Side-chain substitutions in a minibinder against an antibiotic biosynthesis monooxygenase

The target is an antibiotic biosynthesis monooxygenase from the FCB group of bacteria, possibly a single domain of the protein. Its binding site spans helices, strands and a loop, and combines hydrophobic side chains with charged patches and accessible backbone.

Target sequence: MFVFISHLTVPPADHADLERHFRERSGLVDDFPGFLYLQLLRPQAGGATHTFLTAWESREAFRRYMRSREHAVSHAREPGEIMGRTEVRHEAYEVLMDSRRPAAWMP

Starting minibinder, 66 residues: QPLSKRELRIRQLVFKYGPDFFEHVEEAKAEGAKTPREIAAAIRKKHDYPPEVWAALRHYVEVNLQ

Folding the sequences together gives this model.
Amino acid sequence: MFVFISHLTVPPADHADLERHFRERSGLVDDFPGFLYLQLLRPQAGGATHTFLTAWESREAFRRYMRSREHAVSHAREPGEIMGRTEVRHEAYEVLMDSRRPAAWMP
Amino acid sequence: QPLSKRELRIRQLVFKYGPDFFEHVEEAKAEGAKTPREIAAAIRKKHDYPPEVWAALRHYVEVNLQ
Repeated sequence: MFVFISHLTVPPADHADLERHFRERSGLVDDFPGFLYLQLLRPQAGGATHTFLTAWESREAFRRYMRSREHAVSHAREPGEIMGRTEVRHEAYEVLMDSRRPAAWMP
Repeated sequence: QPLSKRELRIRQLVFKYGPDFFEHVEEAKAEGAKTPREIAAAIRKKHDYPPEVWAALRHYVEVNLQ
């Protein structure tokens, strides 16, 4: 199980626009083979950075999505102004345990 | 001060291509590249992007390798 995290930093005045961008997403990834779930996380205690988390059965499932028509269609739209105001950092993780996946601790 | 049109475009392209850039950087590191300069050189050998996308990759590498 593989997790890809986008850390999205915008000025506080832009938080609503950033959240709307994700609320209006196409949703094409939701049924893509090997996709598990996503979350958009709002920072607490005055934090400036949102977290966009995607979970995949494997890193190869993530790579297949990145090369897919579904991904290309989702990214064919002209980037919105909010994308130009967003600073992006990425992190990737192997998942060792997920309580929604009752399978044993497995690679 | 508002971002220039160029700065906005670079950040838009980083948002759009960021996951691809992540994969390129990880591949370059796996092949032994360590510095931002070595990573960019390794990526340039394997990919052909427009100049504005190369500018976005440079920005991405500066932000994500700290």

All structures and binding outcomes here are predictions from computed models, and none has been measured.

The binder meets the site with two helices. Helix 1 runs from the target's loop at E78 to G80, past hydrophobic residues such as M83 and F4, to the basic pair R59 and R63. Helix 3 lies against the target's strand at E87 to H90. Each step alters the running best, which is initially the starting design.

Step 1. Q12S with Y60S is predicted to bind far more loosely than the running best. In the starting design, Q12 on binder helix 1 rests against the target's P79, M83 and G84 and hydrogen-bonds to the backbone of G80. Y60 on helix 3 both lies against the target's H90 and hydrogen-bonds to it. Serine may be too short for either job, but the variant has no reliable modelled complex, and the two effects cannot be separated. Neither substitution is kept.

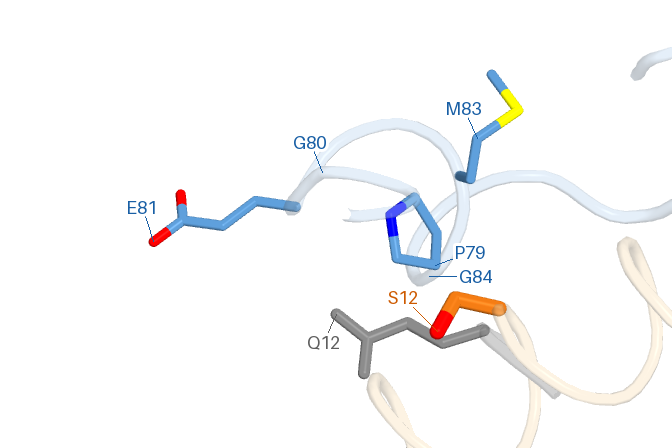
Q12S beside the target's P79, G80, M83 and G84, with the old side chain in gray, the new one in orange and target residues in blue. In every panel, a dashed line is a polar contact in that particular model; the text goes by what most predictions agree on, which may be fewer bonds.

Step 2. The variant carrying F15I and Y60T is expected to be a much looser binder. F15 on binder helix 1 sits among the target's L8, H21, F22, M83, T86 and V88, a largely hydrophobic pocket suited to an aromatic ring. Both substitutions replace rings with smaller, branched side chains that plausibly leave gaps, although the variant cannot be placed with confidence. The running best stands.

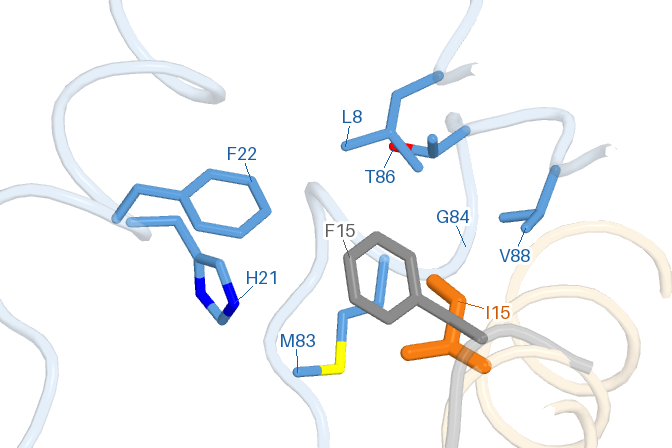
F15I, overlaid on the earlier design's pose, among the target's L8, H21, F22, M83 and V88.

Step 3. The predicted effect of Y60S alone is a large reduction in binding, again without a dependable bound arrangement. This isolates binder position 60: losing the tyrosine is enough for an outcome like that of step 1. Its ring and its hydrogen bond to the target's H90 probably anchor helix 3, and Y60 stays.

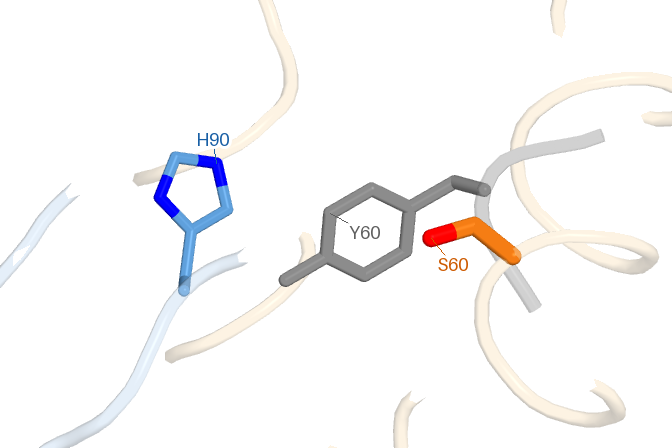
Y60S next to the target's H90.

Step 4. E23K is predicted to reduce affinity greatly. E23 on binder helix 1 forms salt bridges with the target's R59 and R63 and leans on F62. No trustworthy complex emerges with lysine, whose positive charge would presumably be repelled by the arginines. The glutamate is retained.

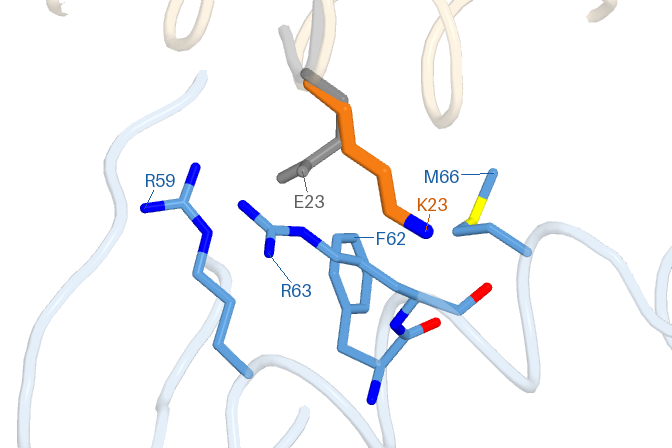
E23K, overlaid on the earlier design's pose, with the target's R59, F62, R63 and M66.

Step 5. Once L3Q and L8Q are introduced, the modelled interaction strengthens greatly. Binder residue 3, in a loop, goes from grazing the target's G84 to grazing R85 as well, while residue 8 on helix 1 rests on G84 before and after. Elsewhere, binder H59 settles against target E87, and binder F15 loses contact with target L8. Glutamine may suit this polar rim better than leucine, but such small contact changes do not explain so large a gain. Both substitutions enter the running best.

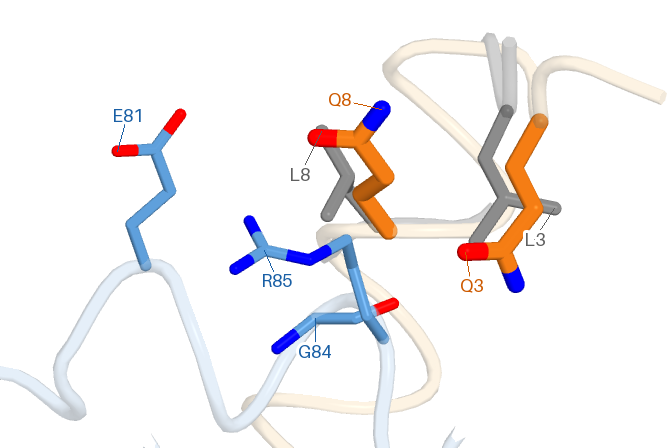
L3Q and L8Q near the target's E81, G84 and R85.

Step 6. Q3S with H59N is predicted to bind more loosely than the running best. H59 on binder helix 3 touches and hydrogen-bonds to the target's E87, whereas neither N59 nor S3 keeps a lasting contact. The salt bridge from binder R11 to E87 also disappears, as does the contact of binder P19 with target H90. A loosened hold on E87 is a plausible cause, though Q3S may contribute. The pair is dropped.

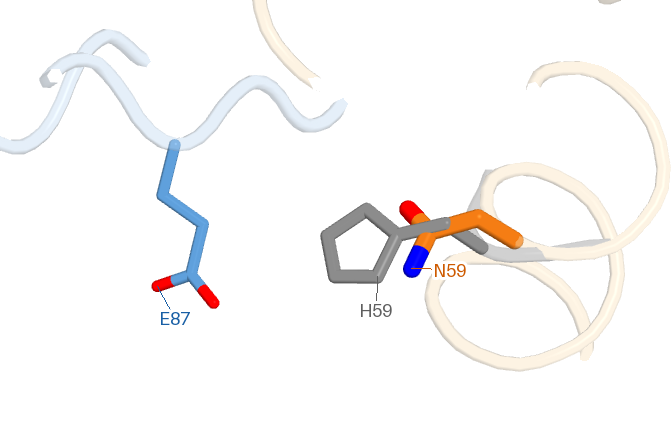
H59N beside the target's E87.

Step 7. The variant carrying K16R and E23L is expected to bind on par with the running best, which is retained. Like lysine, arginine at binder position 16 lies against the target's H75 and P79 and hydrogen-bonds to the H75 backbone. L23 gives up the salt bridges but contacts the target's F62, R63 and M66. Nonpolar packing may therefore substitute for charge pairing here, unless K16R is masking a loss.

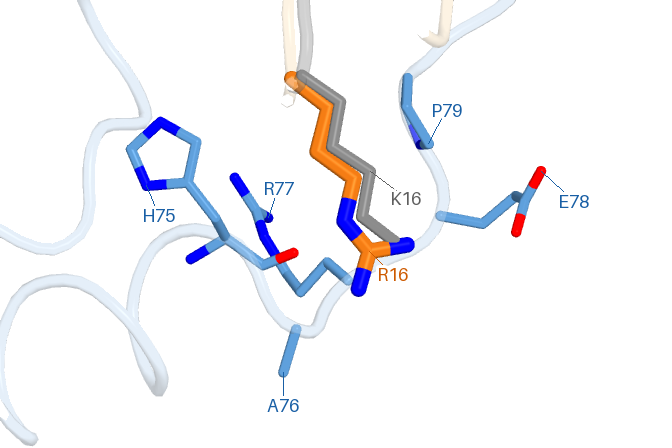
K16R along the target's H75 to P79.

Step 8. The computed effect of K16Q with E23D is a reduction in binding. Binder Q16 still touches the target's H75 but loses the hydrogen bonding and the P79 contact. D23 keeps the salt bridges but no longer reaches the target's F62. Binder R9 also parts from target E78, and binder F15 from target H21. The shorter side chains seem to fit less snugly, and neither is kept.

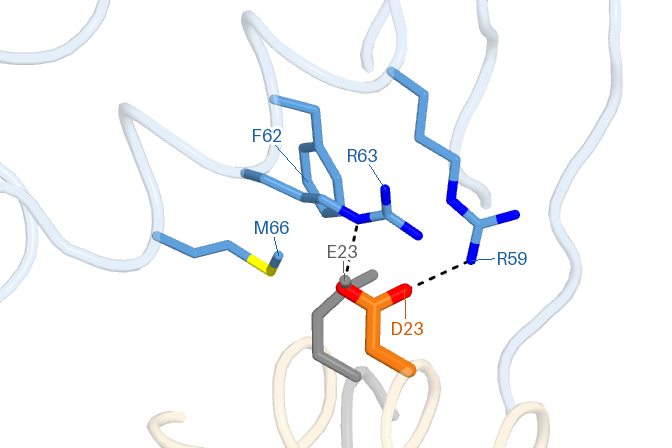
E23D with the target's R59, F62, R63 and M66.

Step 9. Q12R with G18Q is predicted to reduce affinity sharply, and the variant finds no convincing placement. Arginine may be too bulky for the niche that binder Q12 occupies by the target's G80. G18 on binder helix 1 only brushes the target's H90, but a side chain there could crowd the interface. Either substitution could be responsible, and both are discarded.

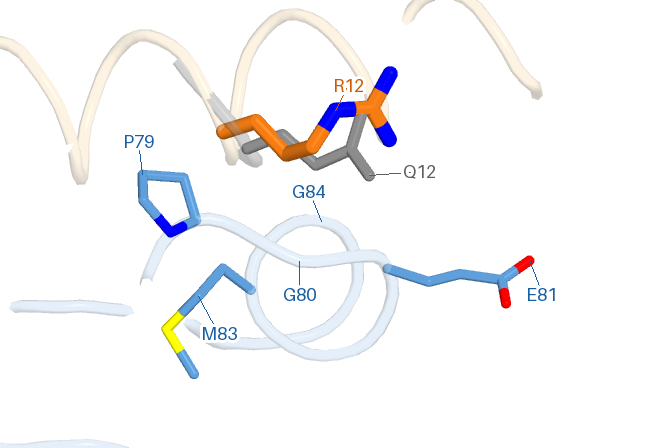
Q12R beside the target's P79, G80, M83 and G84.

Step 10. Once R9E and V63Y are introduced, the modelled interaction weakens. On binder helix 1, R9E removes a salt bridge to the target's E78 and brings a like charge to its vicinity. On helix 3, Y63 keeps valine's contacts with the target's E87 and R89 and adds V88. Binder R11 and F22 gain packing, while F15, K16 and P19 lose some. The charge reversal may outweigh the added contact, or tyrosine may itself shift the fit. The running best is unchanged.

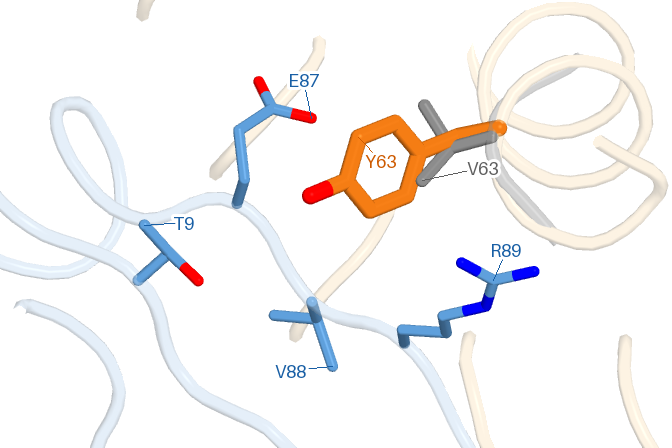
V63Y against the target's T9, E87, V88 and R89.

Step 11. Q8L with Y60L is predicted to bind far more loosely, and no reliable complex is obtained. Binder position 8 returns to its starting leucine, which lay on the target's G84, while L60 lacks the ring and hydroxyl that tyrosine offers the target's H90. Step 3 makes position 60 the natural suspect, but the reversion may also cost something. Both are set aside.

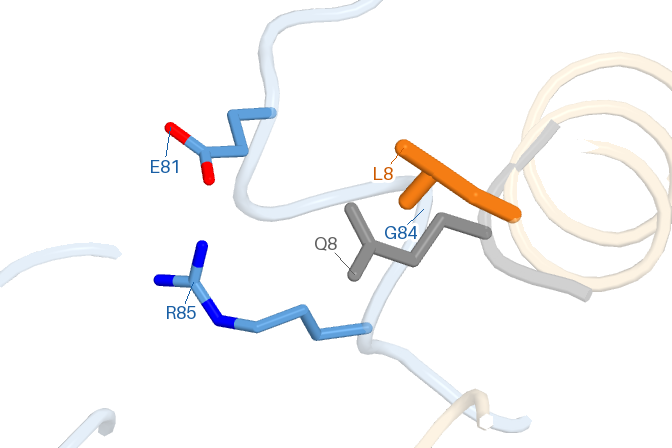
Q8L near the target's E81, G84 and R85.

Step 12. The F15Y variant is expected to bind about as well as the running best. Binder Y15 stays against the target's H21, M83 and V88, gains a hydrogen bond to H21 and loses contact with the target's F22. The pocket appears to accept the hydroxyl in a roughly even trade, and the running best keeps phenylalanine.

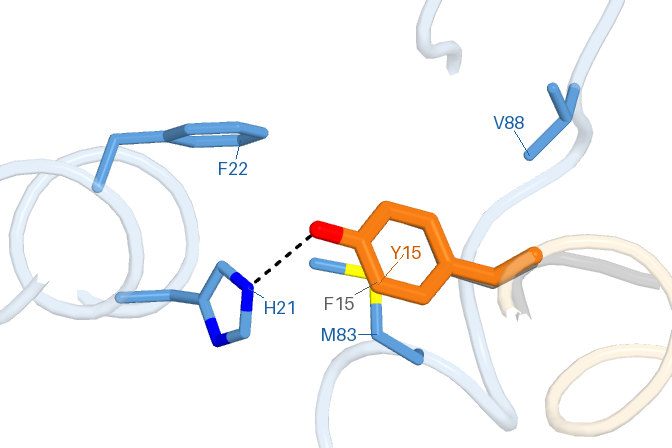
F15Y among the target's H21, F22, M83 and V88.

Step 13. The predicted effect of Q12N with Y60Q is a large reduction in binding, leaving the binder's position uncertain. Asparagine keeps the amide of Q12 but may fall short of the target's G80, and glutamine cannot present a ring to the target's H90. Losing Y60 could explain the result by itself, so little is learned about position 12. Neither substitution is carried forward.

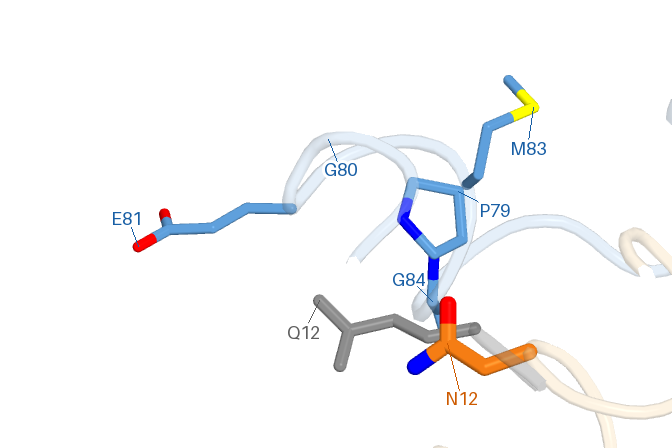
Q12N beside the target's P79, G80, M83 and G84.

Step 14. K16I with G18K is predicted to reduce affinity greatly. The side chain of isoleucine cannot hydrogen-bond to the target's H75 backbone, and lysine adds bulk and charge near the target's H90. As in step 9, replacing binder G18 coincides with the loss of a credible complex, which suggests limited room without proving it. The running best stands.

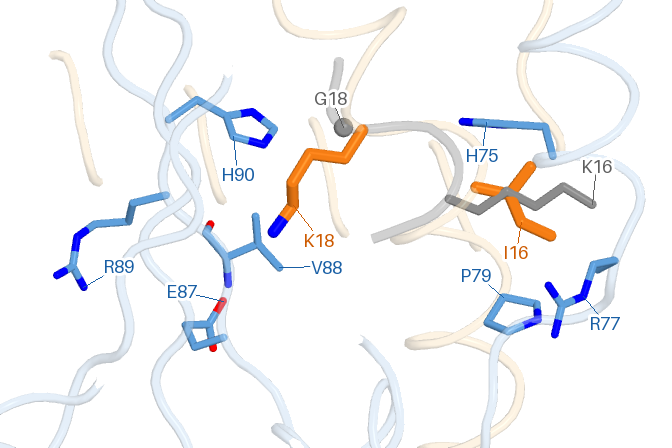
K16I and G18K, overlaid on the earlier design's pose, with the target's H75, P79 and E87 to H90.

Step 15. Once N64Q is introduced, the modelled interaction strengthens. N64 on binder helix 3 hydrogen-bonds to the target's backbone at V88 and H90. Glutamine keeps only the bond to H90 but also rests against that residue. Binder F22 gains contact with H90 as P19 loses it, and binder V63 leaves the target's R89. The extra methylene probably allows a better fit against the strand, and N64Q joins the running best.

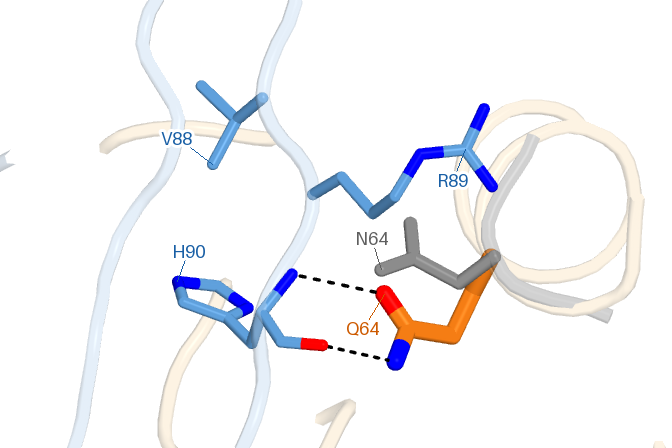
N64Q along the target's V88, R89 and H90.

Step 16. V14A with F15Y is predicted to bind more tightly than the running best. Binder residue 14 only skims the target's V88 in either form. Y15 hydrogen-bonds to the target's H21 and lies against L8 and M83, giving up packing with H21, F22 and V88. Binder F22 gains target E91 and binder Y60 gains target V88, while binder D20 loses target M66 and H75, and binder E23 loses target F62. Since F15Y was neutral in step 12, the gain may come from V14A or from tyrosine fitting differently alongside A14 or Q64. Both substitutions are kept.

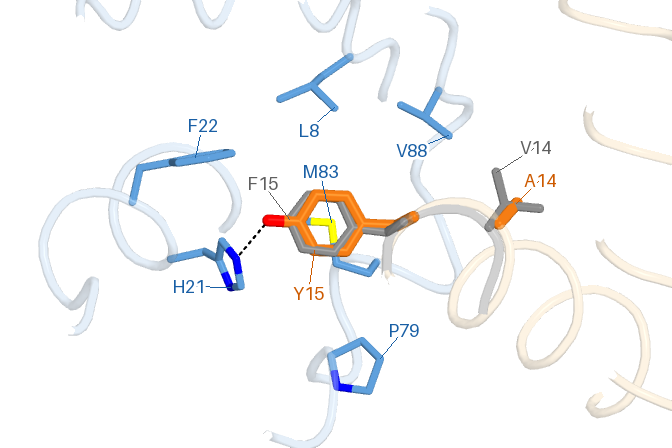
V14A and F15Y with the target's L8, H21, F22, M83 and V88.

Step 17. The F22I variant is expected to be a looser binder. F22 on binder helix 1 covers the target's F4, H90, E91 and A92, and isoleucine no longer reaches A92. Binder Y15 also loses its hydrogen bond to target H21, and binder K16 its contact with target P79. New contacts, including a salt bridge from binder E26 to target R59, apparently do not make up for the missing ring. Phenylalanine stays.

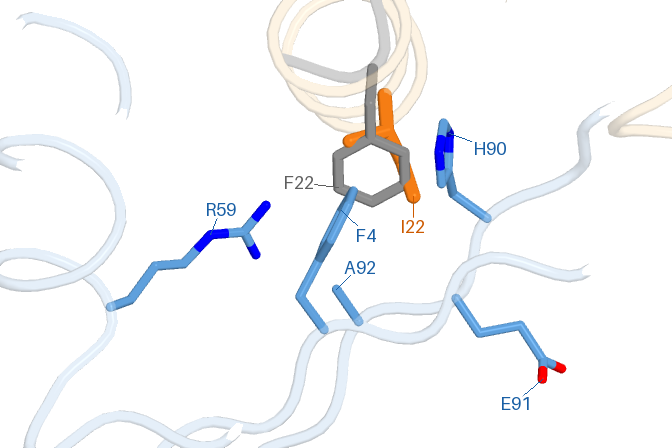
F22I among the target's F4, R59, H90, E91 and A92.

The best design overall comes from step 16. It carries L3Q, L8Q, V14A, F15Y and N64Q, has a confidently modelled interface, and is predicted to bind far more tightly than the start.

Final sequence: QPQSKREQRIRQLAYKYGPDFFEHVEEAKAEGAKTPREIAAAIRKKHDYPPEVWAALRHYVEVQLQ

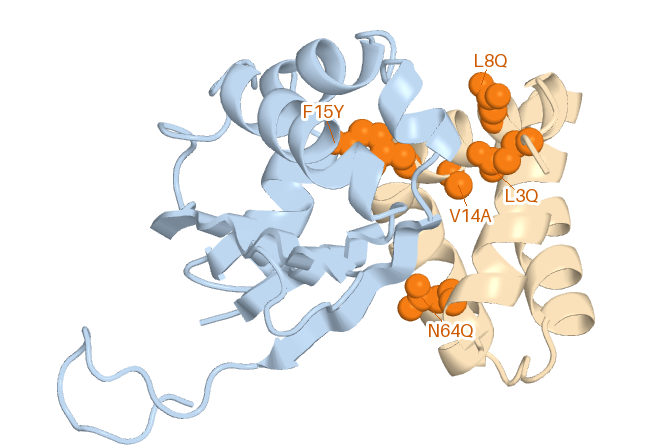
The final complex, with the target in pale blue, the binder in pale orange and side chains that differ from the start as orange spheres.

The predictions favor aromatic side chains at three binder positions: tyrosine at 60 against the target's H90, phenylalanine at 22 over F4 and A92, and tyrosine or phenylalanine at 15 between H21 and M83. Glutamine is preferred to asparagine at 64, where it bonds to the target's strand backbone. Glutamines at 3 and 8 are favored as a pair, as is alanine at 14 with tyrosine at 15.

Around these, the favored designs use binder Q12 and K16 to hydrogen-bond to the target's backbone, R9 to pair with target E78, and R11 and H59 to hold target E87, although none of these is tested alone. Position 23 takes glutamate opposite the target's R59 and R63, or leucine when accompanied by K16R. The clearest substitutions to avoid are E23K, Y60S and F22I. Paired substitutions also argue, less directly, against other nonaromatic residues at 60, an acid at 9 and long side chains in place of G18.